The binder covered one face of a small secretion system C-terminal sorting domain from Flavobacteriaceae: a stretch of beta strands mixing hydrophobic side chains with lysines, and the loops beside it. Prediction supplied every structure here, and every effect was judged by computation at the interface, not measured.

Target sequence: MFVLNNGAVTDIVIDGTNLGTADNTIAGFSYYPNPTTGVLNLRSVDNIENVSIYNLLGQRVMDSRVDATSSQLDVSALSPGTYLMKVSVNGQIGTYKVLKD

Starting nanobody sequence: QVQLQESGGGLVQAGGSLRLSCAAAGRSISNFIVGWFRQAPGKEREFVGTMFIGDGDTYYADSVKGRFIISRDNAKNTVYLQMNSLKPEDTAVYYCAAADLSEGFDGLFSYWGQGTQVTVSS

Modelled complex:
């Protein structure tokens, strides 16, 4: 049974992982932790309108109207793996990788 | 506003190789995700693999990992699927699909090709 290091990885916040270009990110938006074990905190300077999460098959597995500058998403029901999160802030769409442990 | 066209399908013997192409027209896919999917007769469409075109990261279904390789040629606006060590169970219509990372909340993949048939004989 793993007891060490799993908590240390999830306790240290590294800001969200870019998808390879700055054009798909929103200034002032961040999310943590990533990887996550069940909770995903969203923060933004400007109002977050919507958030959607997709699996790599392209299926939308979560869709949430936020309308706030911060929120917590419960992703505990998602299977372990890599997901894509699309976020809308002031009409701008950002896309981010999310790793669920 | 993006059109995808697959090519390179055909008949191949088990153990052989085939390379599929997905040519994109309309605009650059450099900021897209491109996925490969396949559908055998009487089965649901199956995920094969994806590439994030911007950073080149790839993800594969377990059934093809180590045998299939996705690559890109950004100058040609084209994505490839190299299929090695082919098995009869790889027989399917293969589709490429694309998602603009800056667009849309209605599903991920908005653009789909028409498909190309791959048949692997024993």
């Amino acid at each position: 049974m793993f007891v060490l290091n799993n908590g240390a990885v999830t306790d240290i916040v590294i800001d969200g992982t870019n998808l390879g270009t700055a054009d798909n990110t929103i200034a002032g938006f961040s999310y943590y932790p990533n990887p996550t074990t069940g909770v995903l905190n969203l923060r933004s300077v400007d109002n977050i309108e919507n958030v959607s999460i997709y699996n790599l098959l392209g299926q939308r597995v979560m869709d949430s109207r936020v309308d706030a500058t911060s929120s917590q998403l419960d992703v505990s029901a998602l299977s372990p793996g890599t997901y894509l999160m699309k976020v809308s802030v002031n009409g701008q769409i950002g896309t981010y990788k999310v790793l669920k442990d | 506003q993006v059109q995808l066209q697959e090519s390179g399908g055909g008949l191949v013997q088990a153990g052989g190789s085939l390379r599929l192409s997905c040519a994109a027209a309309g605009r650059s896919i450099s900021n897209f995700i491109v996925g490969w999917f396949r559908q055998a007769p009487g089965k649901e469409r199956e995920f094969v693999g994806t590439m994030f075109i911007g950073d080149g990261d790839t993800y594969y279904a377990d059934s093809v990992k180590g045998r299939f390789i996705i690559s890109r040629d950004n100058a040609k606006n084209t994505v490839y699927l190299q299929m090695n060590s082919l098995k009869p169970e790889d027989t399917a219509v293969y589709y490429c699909a694309a998602a603009d990372l800056s667009e849309g909340f209605d599903g991920l993949f908005s653009y789909w090709g028409q498909g190309t048939q791959v048949t692997v004989s024993s």

Numbering runs sequentially along each chain, not by an antibody scheme. At the start, the binder's CDR3 lay across the target's Tyr54, Leu84, Lys86 and Thr95, CDR2 faced its Lys97, and framework phenylalanines rested against its Leu56–Leu57 loop. Each step edited the current lead, the best design so far, and was compared with it.

The first step paired T50P with L101I. The binder's Thr50 had grazed the target's Leu56, while Leu101 packed against the target's Leu19, Asn24 and Thr95, its backbone hydrogen-bonding to Thr95. The predicted effect was strongly negative, and no reliable pose emerged. Proline may have distorted the strand, or isoleucine's branching may have crowded the backbone bond.

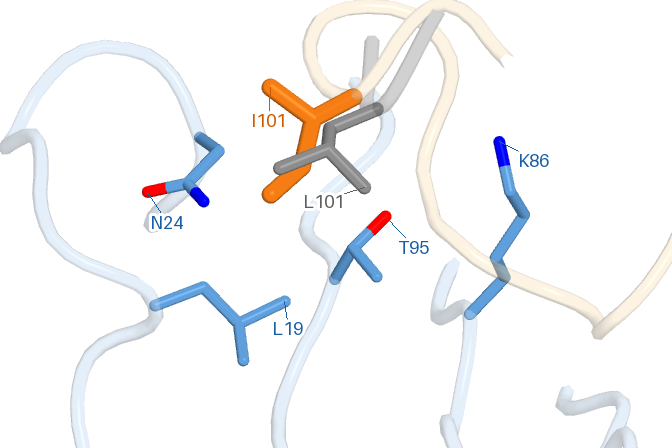
L101I laid onto the earlier pose near target Leu19, Asn24, Lys86 and Thr95, with the old side chain gray, the new one orange and target residues blue. Only one of the repeated predictions is pictured each time, with dashes for its possible hydrogen bonds; the text follows the consensus of the predictions, so the two can differ.

Next came G54S and L108W. The binder's Gly54 had brushed the target's Gly20 and Thr21; Leu108 lay against the target's Tyr54, Gly58 and Leu84, pairing backbones with Gly58. The predicted effect was negative. Serine found no lasting partner and tryptophan only skimmed Gly58, suggesting the indole was too bulky for leucine's niche.

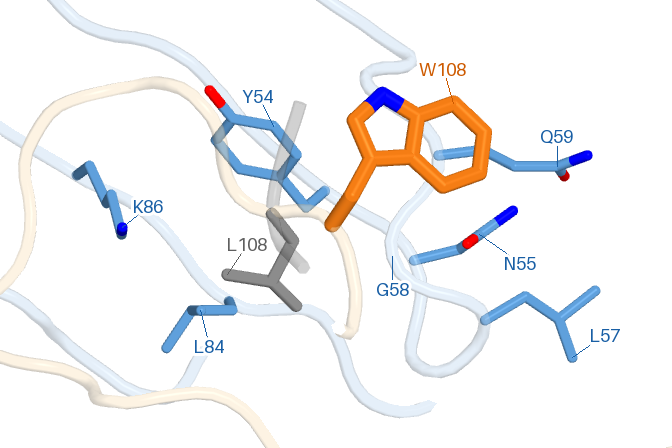
L108W beside target Tyr54, Gly58 and Leu84.

N31Q and F105Y followed. The binder's Asn31 had hydrogen-bonded to the target's Thr21, and Phe105 spread across the target's Asn50, Ser52, Lys86, Val87, Ser88 and Ile93, its backbone bonding to Tyr54 and Arg60. This pair had a negative predicted effect. Glutamine lost the Thr21 bond, and tyrosine gained one to Ser88 but packed less widely; either loss could have been responsible.

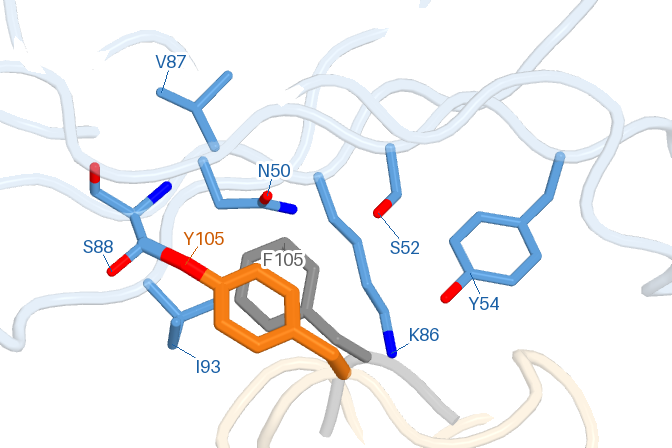
F105Y among target Ser52, Tyr54, Lys86, Ser88 and Ile93.

Y59N and S102T replaced a binder tyrosine resting on the target's Leu56 and Thr82, and a serine just reaching its Ile93. The predicted effect was about neutral. Both new residues made only glancing contacts, while the binder's Asn31 gained packing on the target's Asp23. The ring at 59 looked dispensable.

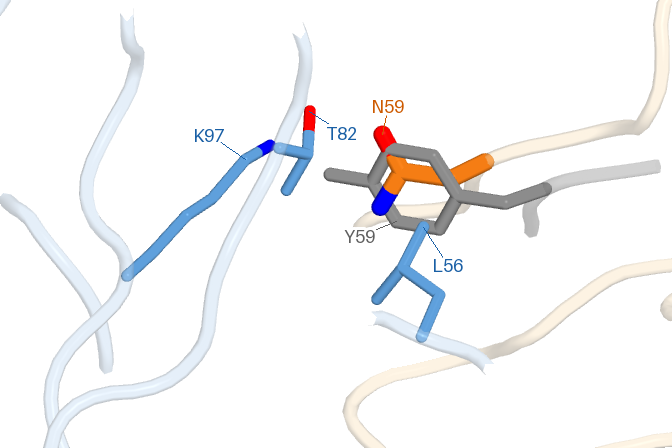
Y59N near target Leu56, Thr82 and Lys97.

The next step combined D57Y and G107L. The binder's Asp57 had formed a salt bridge with the target's Lys97, and Gly107 sat lightly against the target's Tyr54, Gly58 and Arg60. The prediction gave a negative effect, with no trustworthy pose. Losing the charge pair or forcing leucine into a tight turn could each explain it.

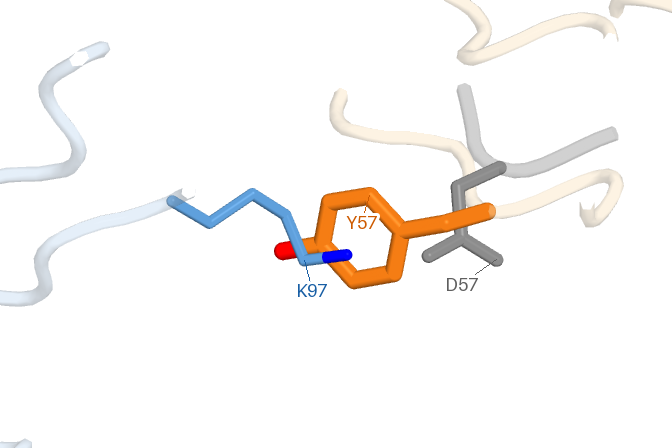
D57Y next to target Lys97.

G107S changed that same glycine, alongside F109Y, where the binder's phenylalanine had packed on the target's Leu57 and Gly58. The predicted effect was positive, and this became the current lead. Ser107 made no stable contact, but Tyr109 kept the packing and added a hydrogen bond to the backbone of the target's Leu56. That bond was the likeliest gain, since it gave an already seated ring a polar anchor.

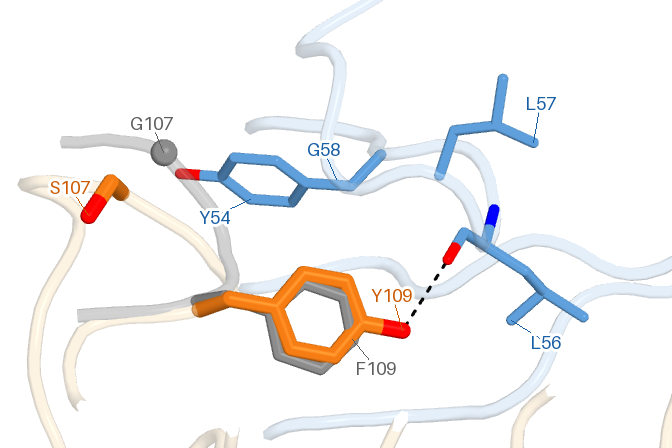
F109Y and G107S by target Tyr54, Leu56, Leu57 and Gly58.

G54F and Y109F then altered a binder glycine barely reaching the target's Asn18, and the tyrosine bonded to its Leu56. Their predicted effect was negative. Phe54 engaged nothing consistently, and Phe109 packed as before without the hydrogen bond. This supported a role for the hydroxyl, though G54F may have shared the blame.

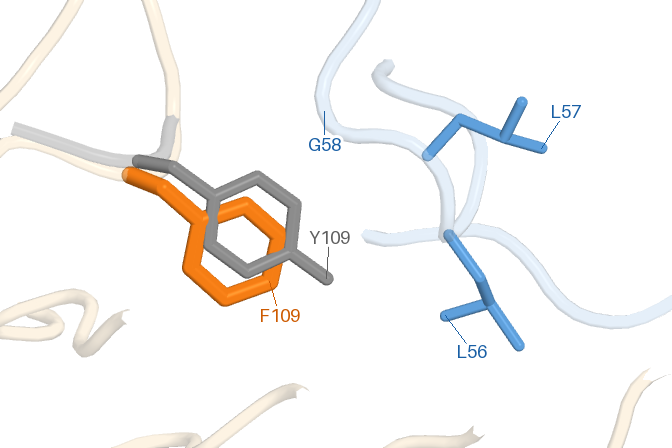
Y109F against target Leu56, Leu57 and Gly58.

F52Y, D55Y and L101I went in together. The binder's Phe52 had packed on the target's Leu56, Leu84 and Lys97, Asp55 touched Thr17 and salt-bridged Lys97, and Leu101 lay on Thr95 with backbone bonds to it and Lys86. A large negative effect was predicted. The pose shifted: Tyr52 lost its hold, Tyr55 moved to the target's Thr21 and Ile101 to its Asn24. Giving up a charge pair, hydrophobic packing and backbone bonds at once was probably too much.

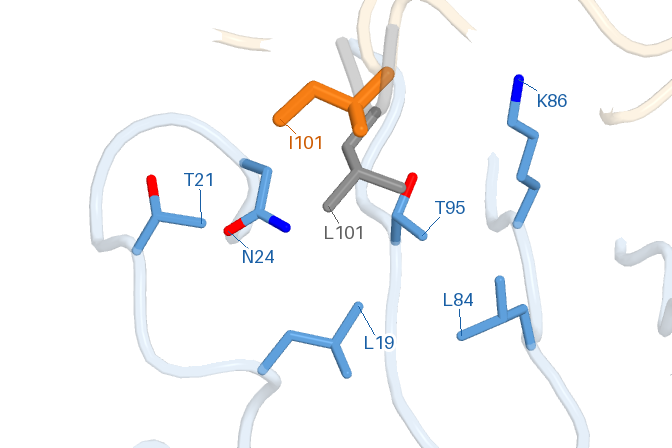
L101I near target Thr21, Asn24, Lys86 and Thr95.

F105H and L108Q came next, at the binder's phenylalanine spanning the target's strands from Asn50 to Ile93 and its leucine on the target's Tyr54, Gly58 and Leu84. The predicted effect was sharply negative. In a shifted pose, His105 kept only its backbone bond to Tyr54, whereas Gln108 still occupied leucine's site. The smaller, more polar ring was the stronger suspect, although burying an amide may also have been costly.

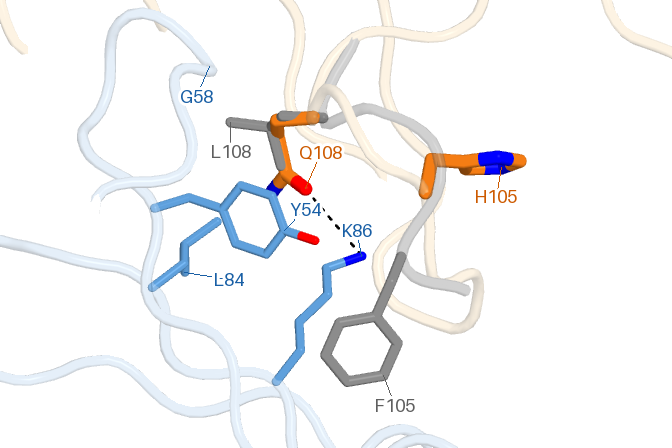
F105H and L108Q near target Tyr54, Gly58, Leu84 and Lys86, with the old binder laid onto the new pose.

L101Q and Y109V exchanged the binder's leucine on the target's Thr95 and its tyrosine on the Leu56–Gly58 loop. Here the predicted effect was heavily negative, and the complex could not be placed with confidence. Valine has neither tyrosine's reach nor its hydroxyl, and glutamine is polar, so anchors on both sides of the site may have weakened.

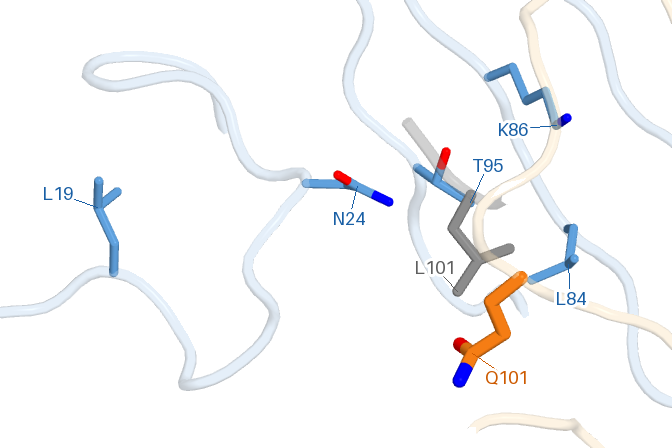
L101Q near target Leu84, Lys86 and Thr95.

Y59G removed the binder's ring from the target's Leu56 and Thr82, while F105W enlarged the one lying across its strands. The predicted effect was essentially nil. Gly59 made no regular contact, and in a shifted pose Trp105 packed on the target's Tyr54, Lys86 and Thr95, hydrogen-bonding to Thr95. Position 105 seemed to accept a larger aromatic, unless gains and losses simply cancelled.

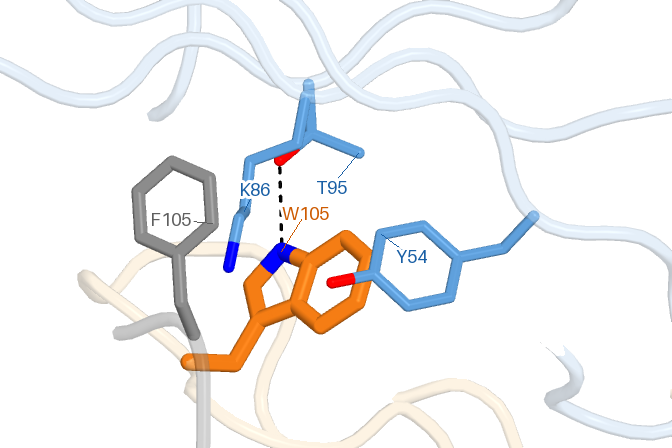
F105W by target Tyr54, Lys86 and Thr95, with the old binder laid onto the new pose.

A99Q, G104E and F105Y were then combined. The binder's Ala99 had no regular partner, Gly104 grazed the target's Lys86 and Ile93, and Phe105 still spanned the strands. The predicted effect was positive, making this the current lead. The pose moved, with Glu104 salt-bridging the target's Lys86 and packing on Ile93, and Tyr105 lying on Tyr54 and Lys86 and hydrogen-bonding to Thr95; Gln99 stayed uninvolved. Since F105Y had earlier been part of a setback, its value probably depended on the accompanying edits.

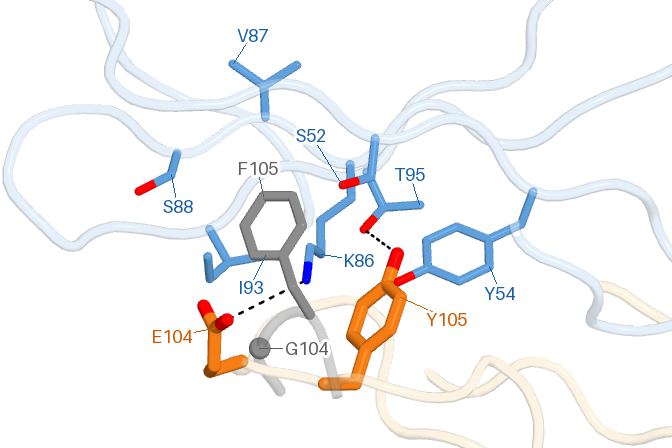
F105Y and G104E among target Tyr54, Lys86, Ile93 and Thr95.

The following step made N31L, L101D and Y105K. The binder's Asn31 had bonded to the target's Asp23, Leu101 covered its Leu84 and Thr95, and Tyr105 rested on its Tyr54 and Lys86. The effect was predicted to be severely negative. The pose changed, Leu31 and Asp101 made only faint contacts, Lys105 kept just a backbone bond to Tyr54, and Glu104 lost its salt bridge. Charged groups were presumably poor substitutes on this partly hydrophobic surface, especially a lysine near the target's Lys86.

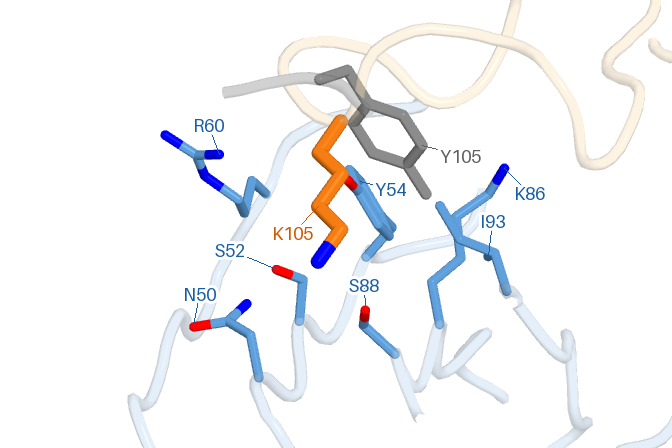
Y105K near target Tyr54, Arg60, Lys86 and Ile93.

Y59F and Y109M edited the binder's tyrosines flanking the target's Leu56, the first packed against it and the second bonded to its backbone. The predicted effect was strongly negative. Phe59 preserved the old packing, but Met109 no longer held the loop. As position 59 had tolerated harsher edits, the lost ring and hydroxyl at 109 were the probable cause.

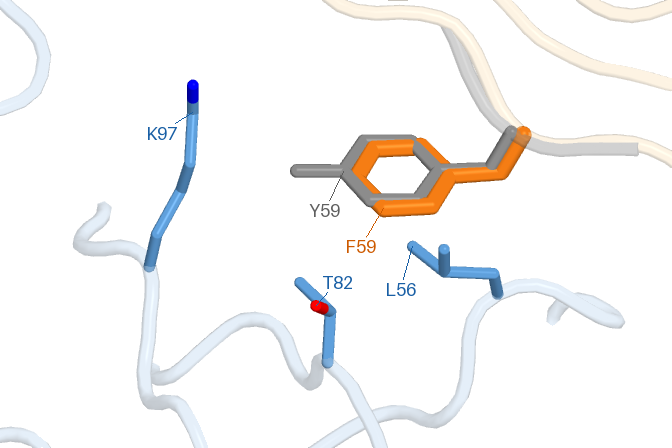
Y59F beside target Leu56, Thr82 and Lys97.

I33H and S102I concerned peripheral binder residues, Ile33 brushing the target's Leu56 and Leu84, and Ser102 its Asp23, Asn24 and Ile93. They produced a negative predicted effect. His33 packed on Leu84 and Ile102 remained marginal, while the binder's Leu101 lost its Leu84 contact and its backbone bond to Thr95. The edits may have nudged that neighbour out of place.

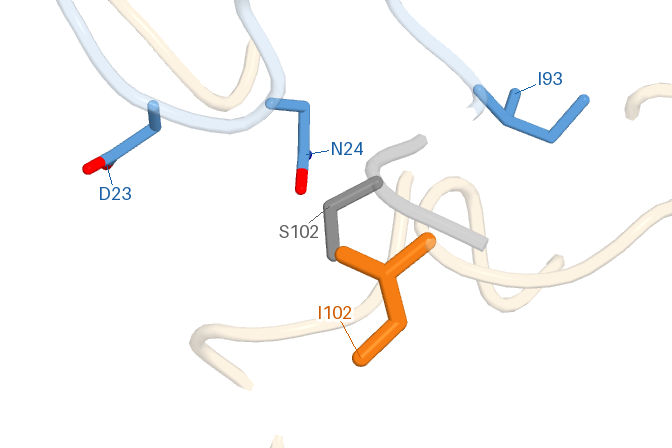
S102I near target Asp23, Asn24 and Ile93.

Y105F and S110D followed, the binder's Tyr105 having touched the target's Tyr54, Lys86 and Thr95, and Ser110 nothing consistently. The predicted effect came out negative. Phe105 returned to its broad seat and Asp110 found no partner, but the hydrogen bond to Thr95 and Glu104's salt bridge both disappeared. Tyrosine and glutamate may have worked as a pair, though the added charge at 110 was not tested alone.

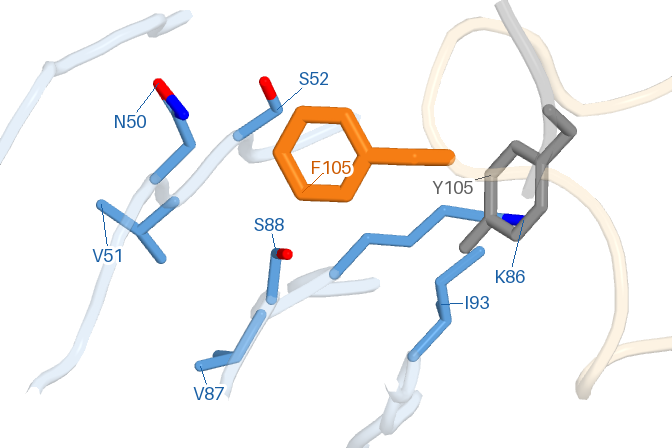
Y105F among target Asn50, Ser52, Lys86 and Ile93.

Y59N returned with L108D, replacing the binder's contacts with the target's Leu56 and Thr82 and with its Tyr54, Gly58 and Leu84. The predicted effect was deeply negative, leaving no dependable pose. Y59N had been tolerated in an earlier lead, which pointed to the cost of burying a carboxylate in leucine's hydrophobic niche.

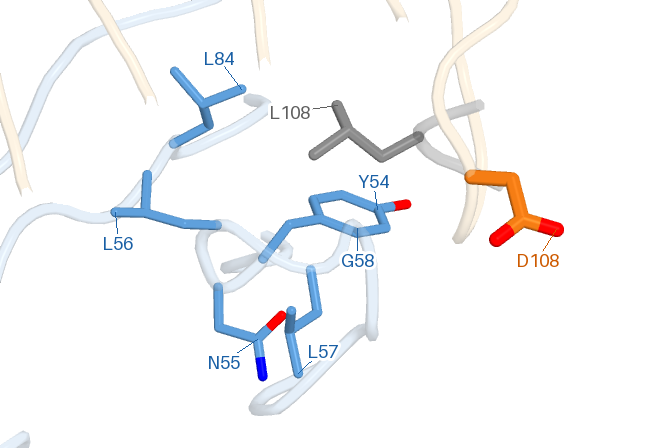
L108D by target Tyr54, Gly58 and Leu84.

F52L and Q99G changed the binder's phenylalanine on the target's Leu56, Leu84 and Lys97, and a glutamine with no stable contact. A positive effect was predicted, and both were carried forward. Leu52 packed on the target's Thr21, Leu84 and Lys97, and Gly99 remained out of contact. The binder's Asn31 gained a bond to the target's Asn24, and the backbones of Asp100 and Glu103 bonded to its Lys86, although Glu104's salt bridge went. Less bulk at either position may have let CDR3 settle.

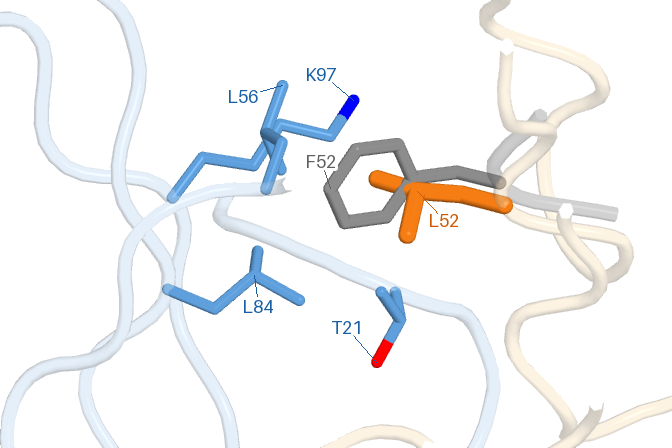
F52L near target Thr21, Leu56, Leu84 and Lys97.

That design was the best overall, carrying F52L, A99G, G104E, F105Y, G107S and F109Y relative to the start. Their combined predicted effect was strongly positive, and the interface was modelled with confidence.

Final sequence: QVQLQESGGGLVQAGGSLRLSCAAAGRSISNFIVGWFRQAPGKEREFVGTMLIGDGDTYYADSVKGRFIISRDNAKNTVYLQMNSLKPEDTAVYYCAAGDLSEEYDSLYSYWGQGTQVTVSS

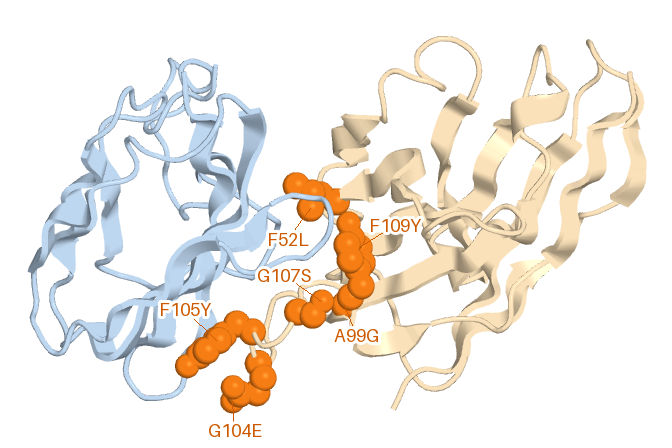
The whole final complex, target pale blue and binder pale orange, with side chains that differ from the start as orange spheres.

For this target, the predictions favored a binder anchored through CDR3, though edits always came in groups and individual roles remain inferences. They favored leucine at 101 against the target's Thr95, a large aromatic at 105 by its Tyr54 and Lys86, and leucine at 108 between its Tyr54, Gly58 and Leu84. Tyrosine suited 109, with its ring on the target's Leu57 and Gly58 and its hydroxyl reaching the backbone of Leu56.

The target's Lys86 was met by CDR3 backbone bonds, including one from Glu104, and its Lys97 by the binder's Asp55 and Asp57, with hydrophobic leucine nearby at 52. Position 59 was forgiving. The predictions argued against polar or charged residues at 101 and 108, isoleucine at 101, tryptophan at 108, histidine or lysine at 105, losing the ring at 109, and trading the CDR2 aspartates for aromatics.